Researcher: The target is a DUF3592 domain-containing protein from Enterobacteriaceae: MALISWIMLKLSWLIPLAGLSFAGYVAFLTHKSNKRDANIKENGVDVEATIMEVVPDKYQRVNNKIVSVVTVKYICSGQTITSKRGIRVYVTDKDKIQMGELLRIRVNPDRPADFYYLDHENC

The starting nanobody, numbered sequentially rather than by an antibody scheme, is: EVQLVESGGGLVQPGGSLRLSCAASGYTEGIDLMGWYRQAPGKGREFVAAINDGGITRYADSVKGRFTISRDNSKNTVYLQMNSLRAEDTAVYYCAATVFSYNIVKYWGQGTQVTVSS

Predicted starting complex, target first:
Amino acid sequence: MALISWIMLKLSWLIPLAGLSFAGYVAFLTHKSNKRDANIKENGVDVEATIMEVVPDKYQRVNNKIVSVVTVKYICSGQTITSKRGIRVYVTDKDKIQMGELLRIRVNPDRPADFYYLDHENC
Amino acid sequence: EVQLVESGGGLVQPGGSLRLSCAASGYTEGIDLMGWYRQAPGKGREFVAAINDGGITRYADSVKGRFTISRDNSKNTVYLQMNSLRAEDTAVYYCAATVFSYNIVKYWGQGTQVTVSS
């Protein structure tokens, strides 16, 4: 009986600790992405990219929004670049995020595979 | 320069089938995306289907399950198998190709008429 109570007491802390660890990890990833985006915003070059593939995230569903990984192809400084990044769009804008459609992006001229969506929420 | 030539259009009964072909010729290196659009009388051109060089396909909702796009990379030819045709599918069907080089250029074919009528 005492061993079971001790185990349950230890387990009652595991859930909060796992939650804090996950929250810290998410905060770190968000900060890293925001810093990259800030640099592209100030120093980037605007181009149009063609969507080559859209892979929806089947397990991320947020009120009237779809999270997808979009593979885009574009030309920067005479080079053809293929790159991918997460995008979050309203379901009503789904037709804009399909293969063959165009996206406005901003590209880091020093790292042309790094880009930022101009008209949509970046992930 | 790329030239696109469509073929396979015609008159067919409702519920019938047609297979469209689009052959690309000229400078065909860098064709990464090929597809089909259609334009019914008095309407704008609408997307039908597309396929990239990796075989990934996209279909308009109105044709899913009835139309199949495929590509023969050795011949730079794209096909559109159209099954269970309806009167609403009547249109001029255009082939399109997107070429990536130092410019991004989209080429169009001349169009082929598809008529679904009893």
């Amino acid at each position: 009986m005492a061993l079971i109570s001790w185990i349950m007491l230890k387990l009652s802390w595991l859930i909060p600790l796992a939650g804090l660890s996950f929250a810290g990890y998410v905060a770190f990833l968000t900060h890293k992405s925001n810093k990259r985006d800030a640099n592209i915003k100030e120093n980037g070059v605007d181009v149009e990219a063609t969507i080559m593939e859209v892979v929806p995230d089947k397990y991320q569903r947020v009120n009237n929004k779809i999270v997808s990984v979009v593979t885009v192809k574009y030309i920067c400084s005479g080079q053809t670049i293929t790159s991918k990044r997460g995008i979050r769009v309203y379901v009503t804008d789904k037709d804009k995020i399909q293969m063959g459609e165009l996206l406005r992006i901003r590209v880091n001229p020093d790292r042309p595979a790094d880009f930022y969506y101009l008209d949509h929420e970046n992930c | 320069e790329v030239q696109l030539v469509e073929s396979g259009g015609g008159l067919v009964q409702p519920g019938g089938s047609l297979r469209l072909s689009c052959a690309a010729s000229g400078y065909t290196e860098g064709i990464d995306l090929m597809g089909w659009y259609r334009q019914a009388p008095g309407k704008g051109r609408e997307f039908v289907a597309a396929i990239n060089d990796g075989g990934i396909t996209r279909y308009a909702d109105s044709v899913k399950g009835r139309f199949t796009i495929s590509r023969d990379n050795s011949k730079n030819t794209v096909y559109l198998q159209m099954n269970s045709l309806r009167a609403e599918d009547t249109a001029v069907y255009y082939c399109a190709a997107t070429v990536f080089s130092y410019n991004i250029v989209k080429y169009w074919g001349q169009g082929t008429q598809v008529t679904v009528s009893s």

Modeller: All structures and binding changes here are computed predictions, not measurements.

Researcher: Up, down or flat: how does L33H affect predicted binding?

Modeller: Sharply down. The binder's Leu33, in CDR1, rests against the target's Met99, while the histidine variant has no reliable pose. A polar ring probably suits this greasy contact poorly.

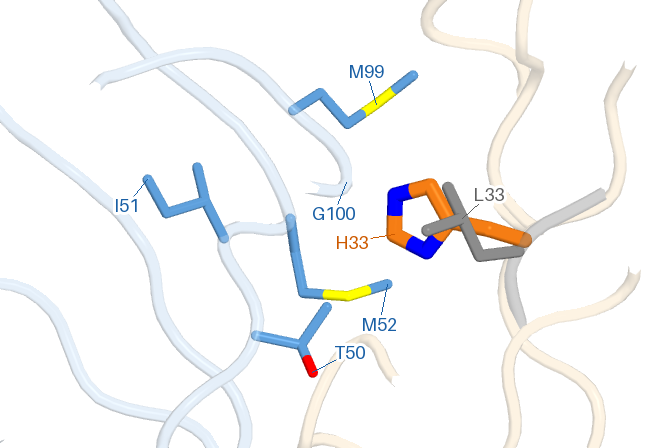
L33H overlaid on the earlier pose, with the old side chain gray, the new one orange, and target residues including Met52 and Met99 blue. Throughout, dashed lines are the polar contacts of just the one model drawn; the text goes by what most predictions agree on, which may be fewer bonds.

Researcher: What affinity change is expected for N52Q/S101Y?

Modeller: A decrease. The binder's Asn52, in CDR2, hydrogen-bonds to the target's Met52 backbone and touches Met99; its Ser101, in CDR3, grazes target Ile75 and Thr80. The variant's placement is uncertain, and either larger side chain could be responsible.

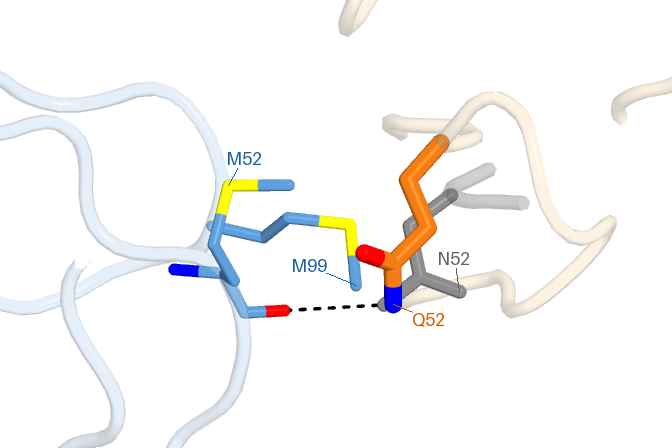
N52Q beside target Met52 and Met99.

Researcher: Does A50I sacrifice predicted binding strength?

Modeller: No, it improves, making this the running best. In CDR2, Ala50 only brushes the target's Met99, and isoleucine brushes Met99 and Gly100. Meanwhile, the binder's Leu33 shifts from target Met99 to Met52. The added bulk may act through its neighbours, since its own contacts explain little.

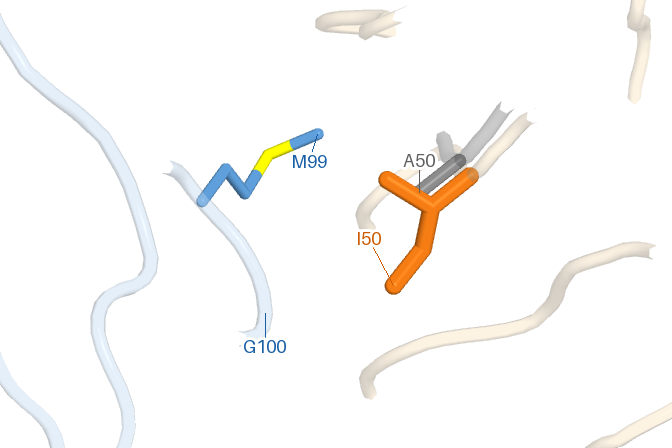
A50I beside target Met99 and Gly100.

Researcher: Which way does L33E/I56V move predicted binding?

Modeller: Far down, with no dependable pose. The binder's Leu33 lies against target Met52, and its Ile56, in CDR2, against Glu53. Burying a charge beside methionine could be costly, but the shorter valine may contribute too.

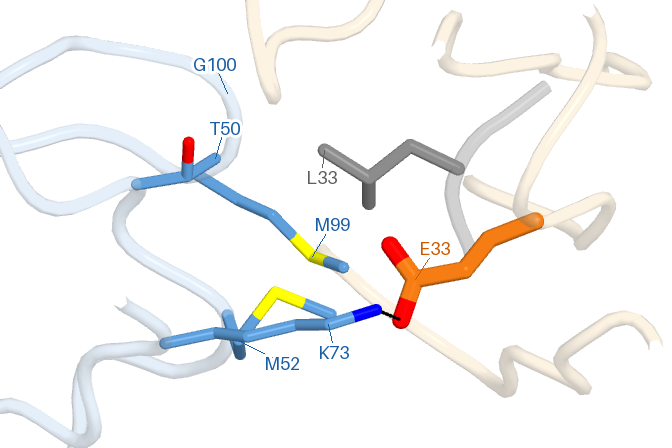
L33E near target Thr50, Met52 and Met99.

Researcher: What is the expected affinity change for L33F/I50A?

Modeller: A large decrease, and the model cannot settle on a pose. Phenylalanine may be too bulky for leucine's place against target Met52, though the variant also gives up the binder's Ile50 beside target Met99.

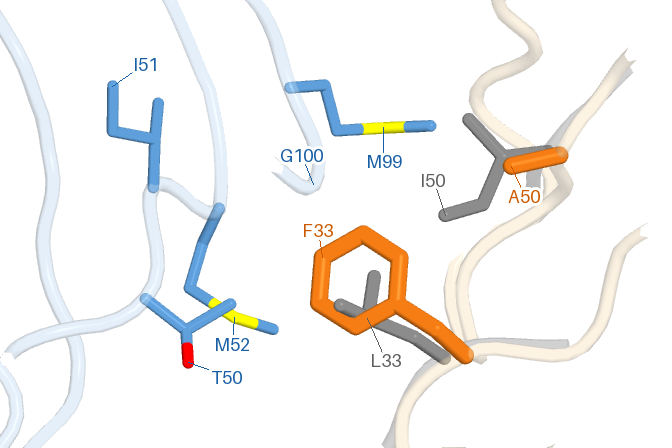
L33F/I50A near target Met52, Met99 and Gly100.

Researcher: Does T57K/I104W cost binding strength?

Modeller: Yes, it is predicted to. Binder position 57 only skims target Met99 with either residue. In CDR3, Ile104 contacts target Ile75, whereas tryptophan lies on Thr50 and Lys73, both of which the binder's Phe100 loses. The big ring may displace its neighbour, although the lysine's share is unknown.

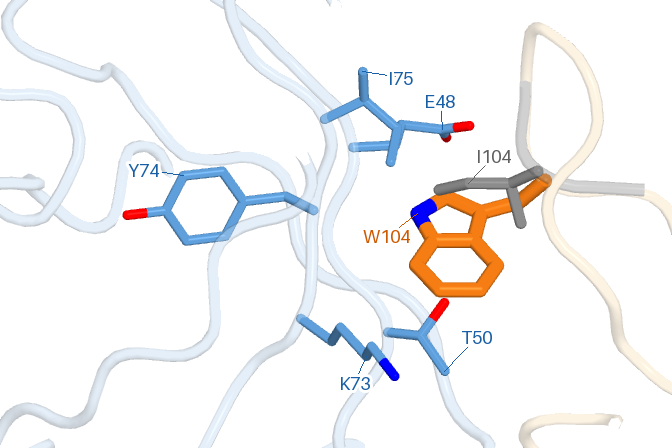
I104W near target Thr50, Lys73 and Ile75.

Researcher: Is predicted binding up, down or flat with I56E?

Modeller: Down. The binder's Ile56 leans on the target's Glu53, and glutamate keeps that contact while bringing like charges together. Repulsion probably outweighs the contacts gained elsewhere with target Gln98 and Met99.

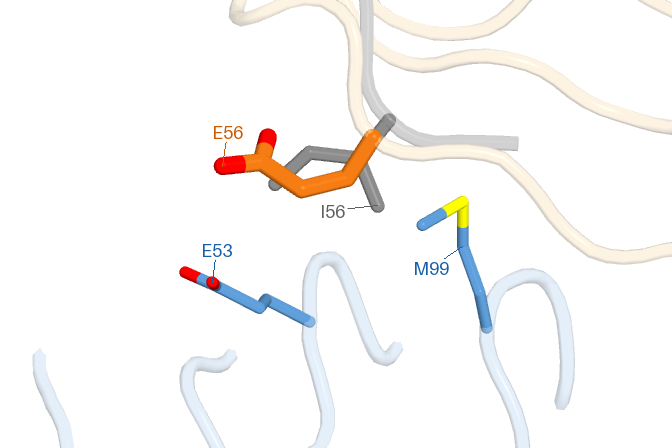
I56E beside target Glu53 and Met99.

Researcher: How should affinity change with I50G?

Modeller: The prediction is a steep drop. Glycine still just reaches target Met99 but not Gly100, and the binder's Leu33 regains Met99. Such small differences hardly explain the drop; removing the side chain may leave a cavity or loosen the binder's strand.

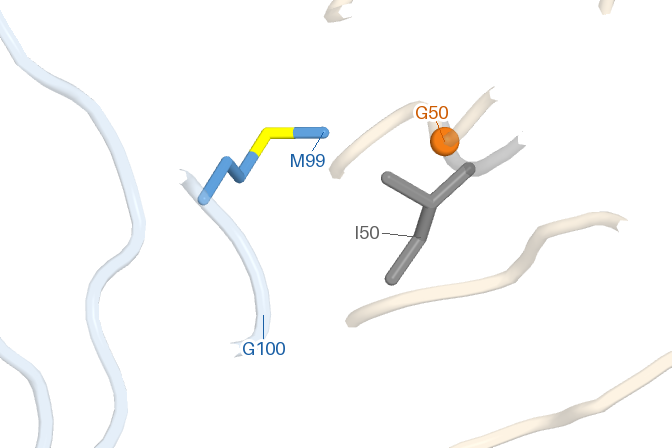
I50G beside target Met99 and Gly100.

Researcher: Does I50T/F100Y give up predicted strength?

Modeller: Yes, a great deal, and no trustworthy pose emerges. The binder's Ile50 sits near target Met99, and its Phe100 covers target Thr50, Lys73 and Thr80. Each substitution introduces a hydroxyl that may lack a partner, but their effects cannot be separated.

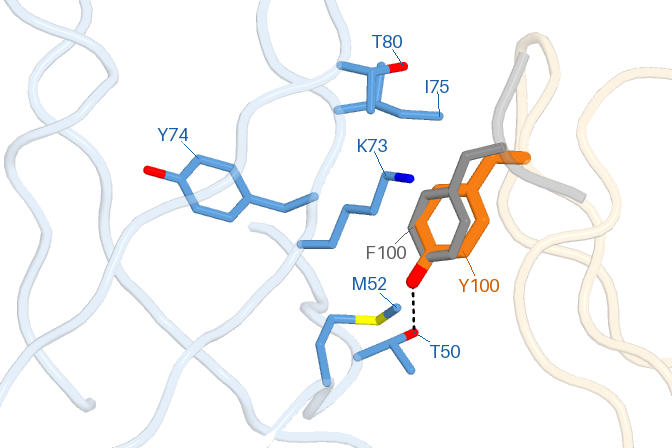
F100Y near target Thr50, Lys73 and Thr80.

Researcher: Does R58E/Y102G send predicted binding up, down or neither?

Modeller: Up, and both substitutions enter the running best. In CDR2, Glu58 loses arginine's salt bridge to target Glu101 but keeps the contacts with Gln98 and Met99, including the hydrogen bond to Met99's backbone. In CDR3, Gly102 gives up tyrosine's contact with target Gly78 and just grazes Ile75.

Elsewhere, the binder's framework Phe47 meets target Gln98, its Ile50 settles against Met99, and its Asp61 pairs with Lys94. The binder may seat better overall, but neither substitution can be credited alone.

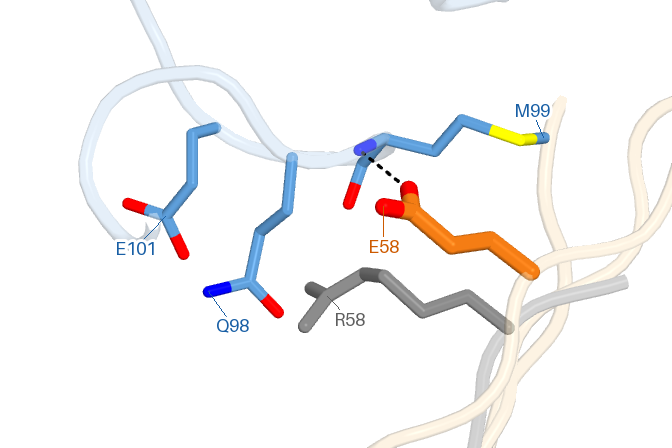
R58E near target Gln98, Met99 and Glu101.

Researcher: What affinity change is expected for D53L?

Modeller: A decrease. The binder's Asp53, in CDR2, lightly touches target Met52 and Lys73, while leucine finds no lasting partner. The salt bridge from binder Asp61 also disappears. A negative charge near target Lys73 plausibly helps even without close contact.

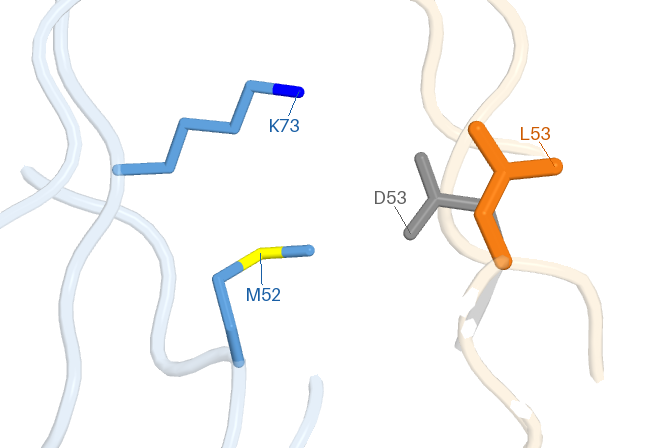
D53L near target Met52 and Lys73.

Researcher: Does L33I sacrifice strength?

Modeller: Yes, the predicted loss is large. Isoleucine keeps leucine's contact with target Met52 and adds Gly100, while the binder's Asp61 loses target Lys94. The contacts do not account for so large a fall. I infer that leucine's shape matters, since isoleucine is similarly greasy but branches nearer the backbone.

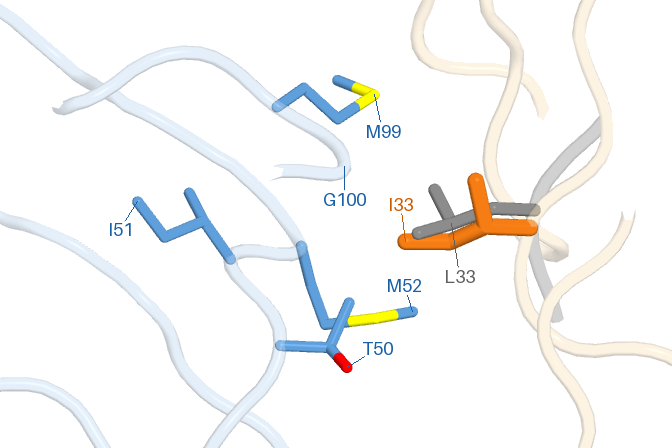
L33I near target Met52 and Gly100.

Researcher: Up, down or flat for E58L?

Modeller: Predicted binding goes down. Leucine keeps target Gln98 but loses both the packing and the backbone hydrogen bond with Met99. The binder's Phe47 and Asp61 lose their partners too. This position seems to need a side chain that can hydrogen-bond.

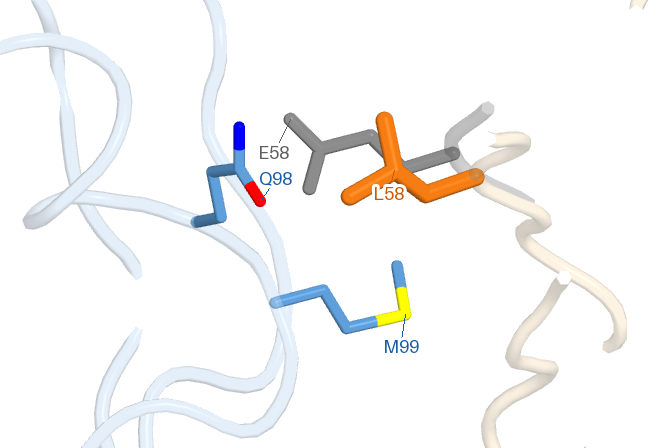
E58L beside target Gln98 and Met99.

Researcher: What is the expected affinity change for I50A/E58N?

Modeller: A decrease. Asn58 retains the hydrogen bond to the target's Met99 backbone and adds one to Gln98. Ala50 still touches Met99, but the binder's Ile56 no longer does. Hydrogen bonding alone seems insufficient, though either substitution could cause the loss.

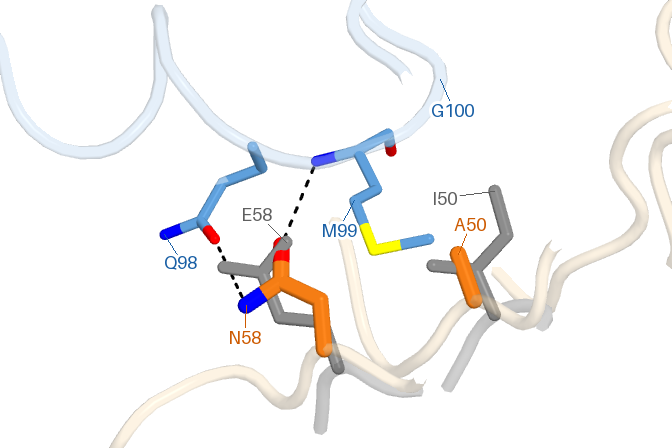
E58N/I50A near target Gln98, Met99 and Gly100.

Researcher: Does F100L cost predicted strength?

Modeller: No, it gains, and becomes the running best. The binder's Leu100 keeps phenylalanine's contacts with target Thr50, Lys73 and Ile75, and adds Tyr74. The binder's Asp53 now forms a salt bridge with target Lys73, its Leu33 reaches Thr50 and its Ile104 reaches Glu48, although its Asp61 loses Lys94. The smaller, flexible side chain probably lets CDR3 nestle closer to the target's strands.

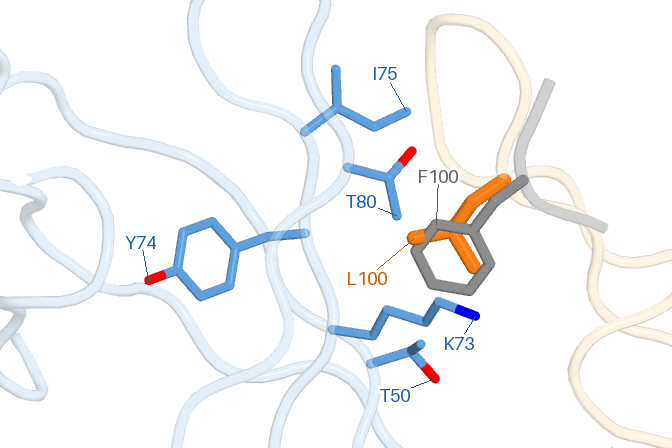
F100L near target Thr50, Lys73, Tyr74 and Ile75.

Researcher: Which way does predicted binding go with L33I/T98H?

Modeller: Steeply down. In CDR3, Thr98 hardly touches target Thr50, whereas histidine contacts target Gly100 and hydrogen-bonds to its backbone. However, binder positions 33 and 100 both lose target Thr50. L33I was already damaging alone, so histidine's own effect is unclear.

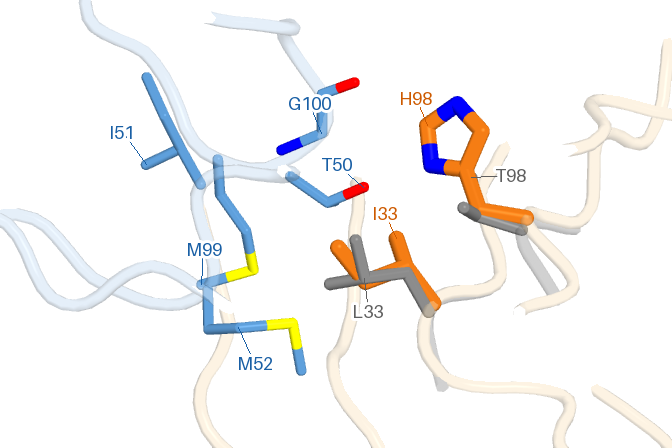
L33I/T98H near target Thr50, Met52 and Gly100.

Researcher: What affinity change is expected for I50A alone?

Modeller: None to speak of, so the running best keeps Ile50. Alanine also contacts target Met99. The binder's Leu33 moves from target Thr50 and Met52 to Met99, and its Ile56 loses Met99, while its Asp61 regains Lys94. Isoleucine's earlier advantage apparently depends on the surrounding residues.

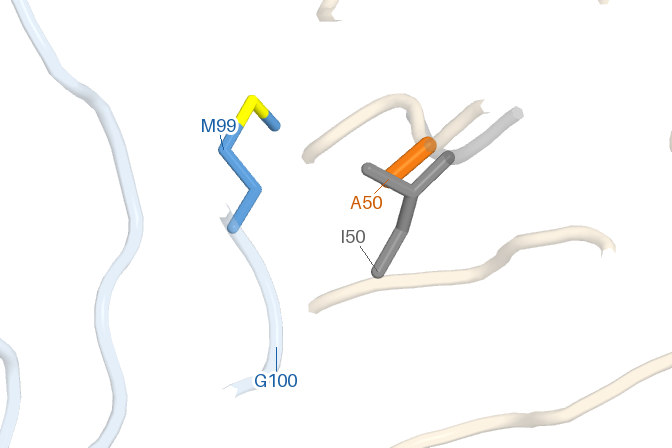
I50A beside target Met99 and Gly100.

Researcher: Which design is best overall?

Modeller: The one carrying A50I/R58E/F100L/Y102G, with a confidently modelled interface and far better predicted binding than the start: EVQLVESGGGLVQPGGSLRLSCAASGYTEGIDLMGWYRQAPGKGREFVAIINDGGITEYADSVKGRFTISRDNSKNTVYLQMNSLRAEDTAVYYCAATVLSGNIVKYWGQGTQVTVSS

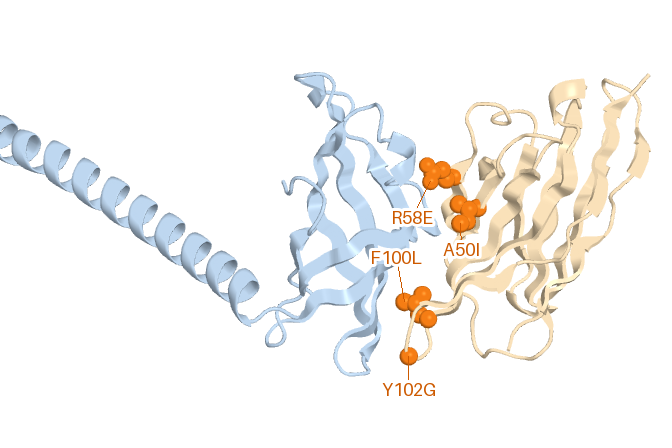
The final complex, with the target pale blue, the binder pale orange and side chains that differ from the start as orange spheres.

Researcher: What does this target want from a binder?

Modeller: The predictions favor well-fitted aliphatic side chains supported by polar contacts. On the target's strands, binder Leu33 covers Thr50 and Met52, and it is the position least tolerant of change. Binder Leu100 covers Thr50 and Lys73 through Ile75, outperforming phenylalanine, with Ile104 alongside on target Glu48, Ala49, Thr50 and Leu102. The binder's Asp32 and Asp53 supply negative charge to target Lys73.

Around the target's Gln98–Met99 loop, the predictions favor isoleucine or alanine at binder position 50, isoleucine at 56, and glutamate at 58, which arrived together with Gly102. The binder's Asn52 and Glu58 hydrogen-bond to the target backbone at Met52 and Met99, respectively.

They disfavor replacing the binder's Leu33, even with isoleucine, and placing glycine at its position 50, leucine at 53 or 58, or an acid at 56 facing target Glu53. Larger rings in CDR3 also look risky, though those appear only alongside other substitutions.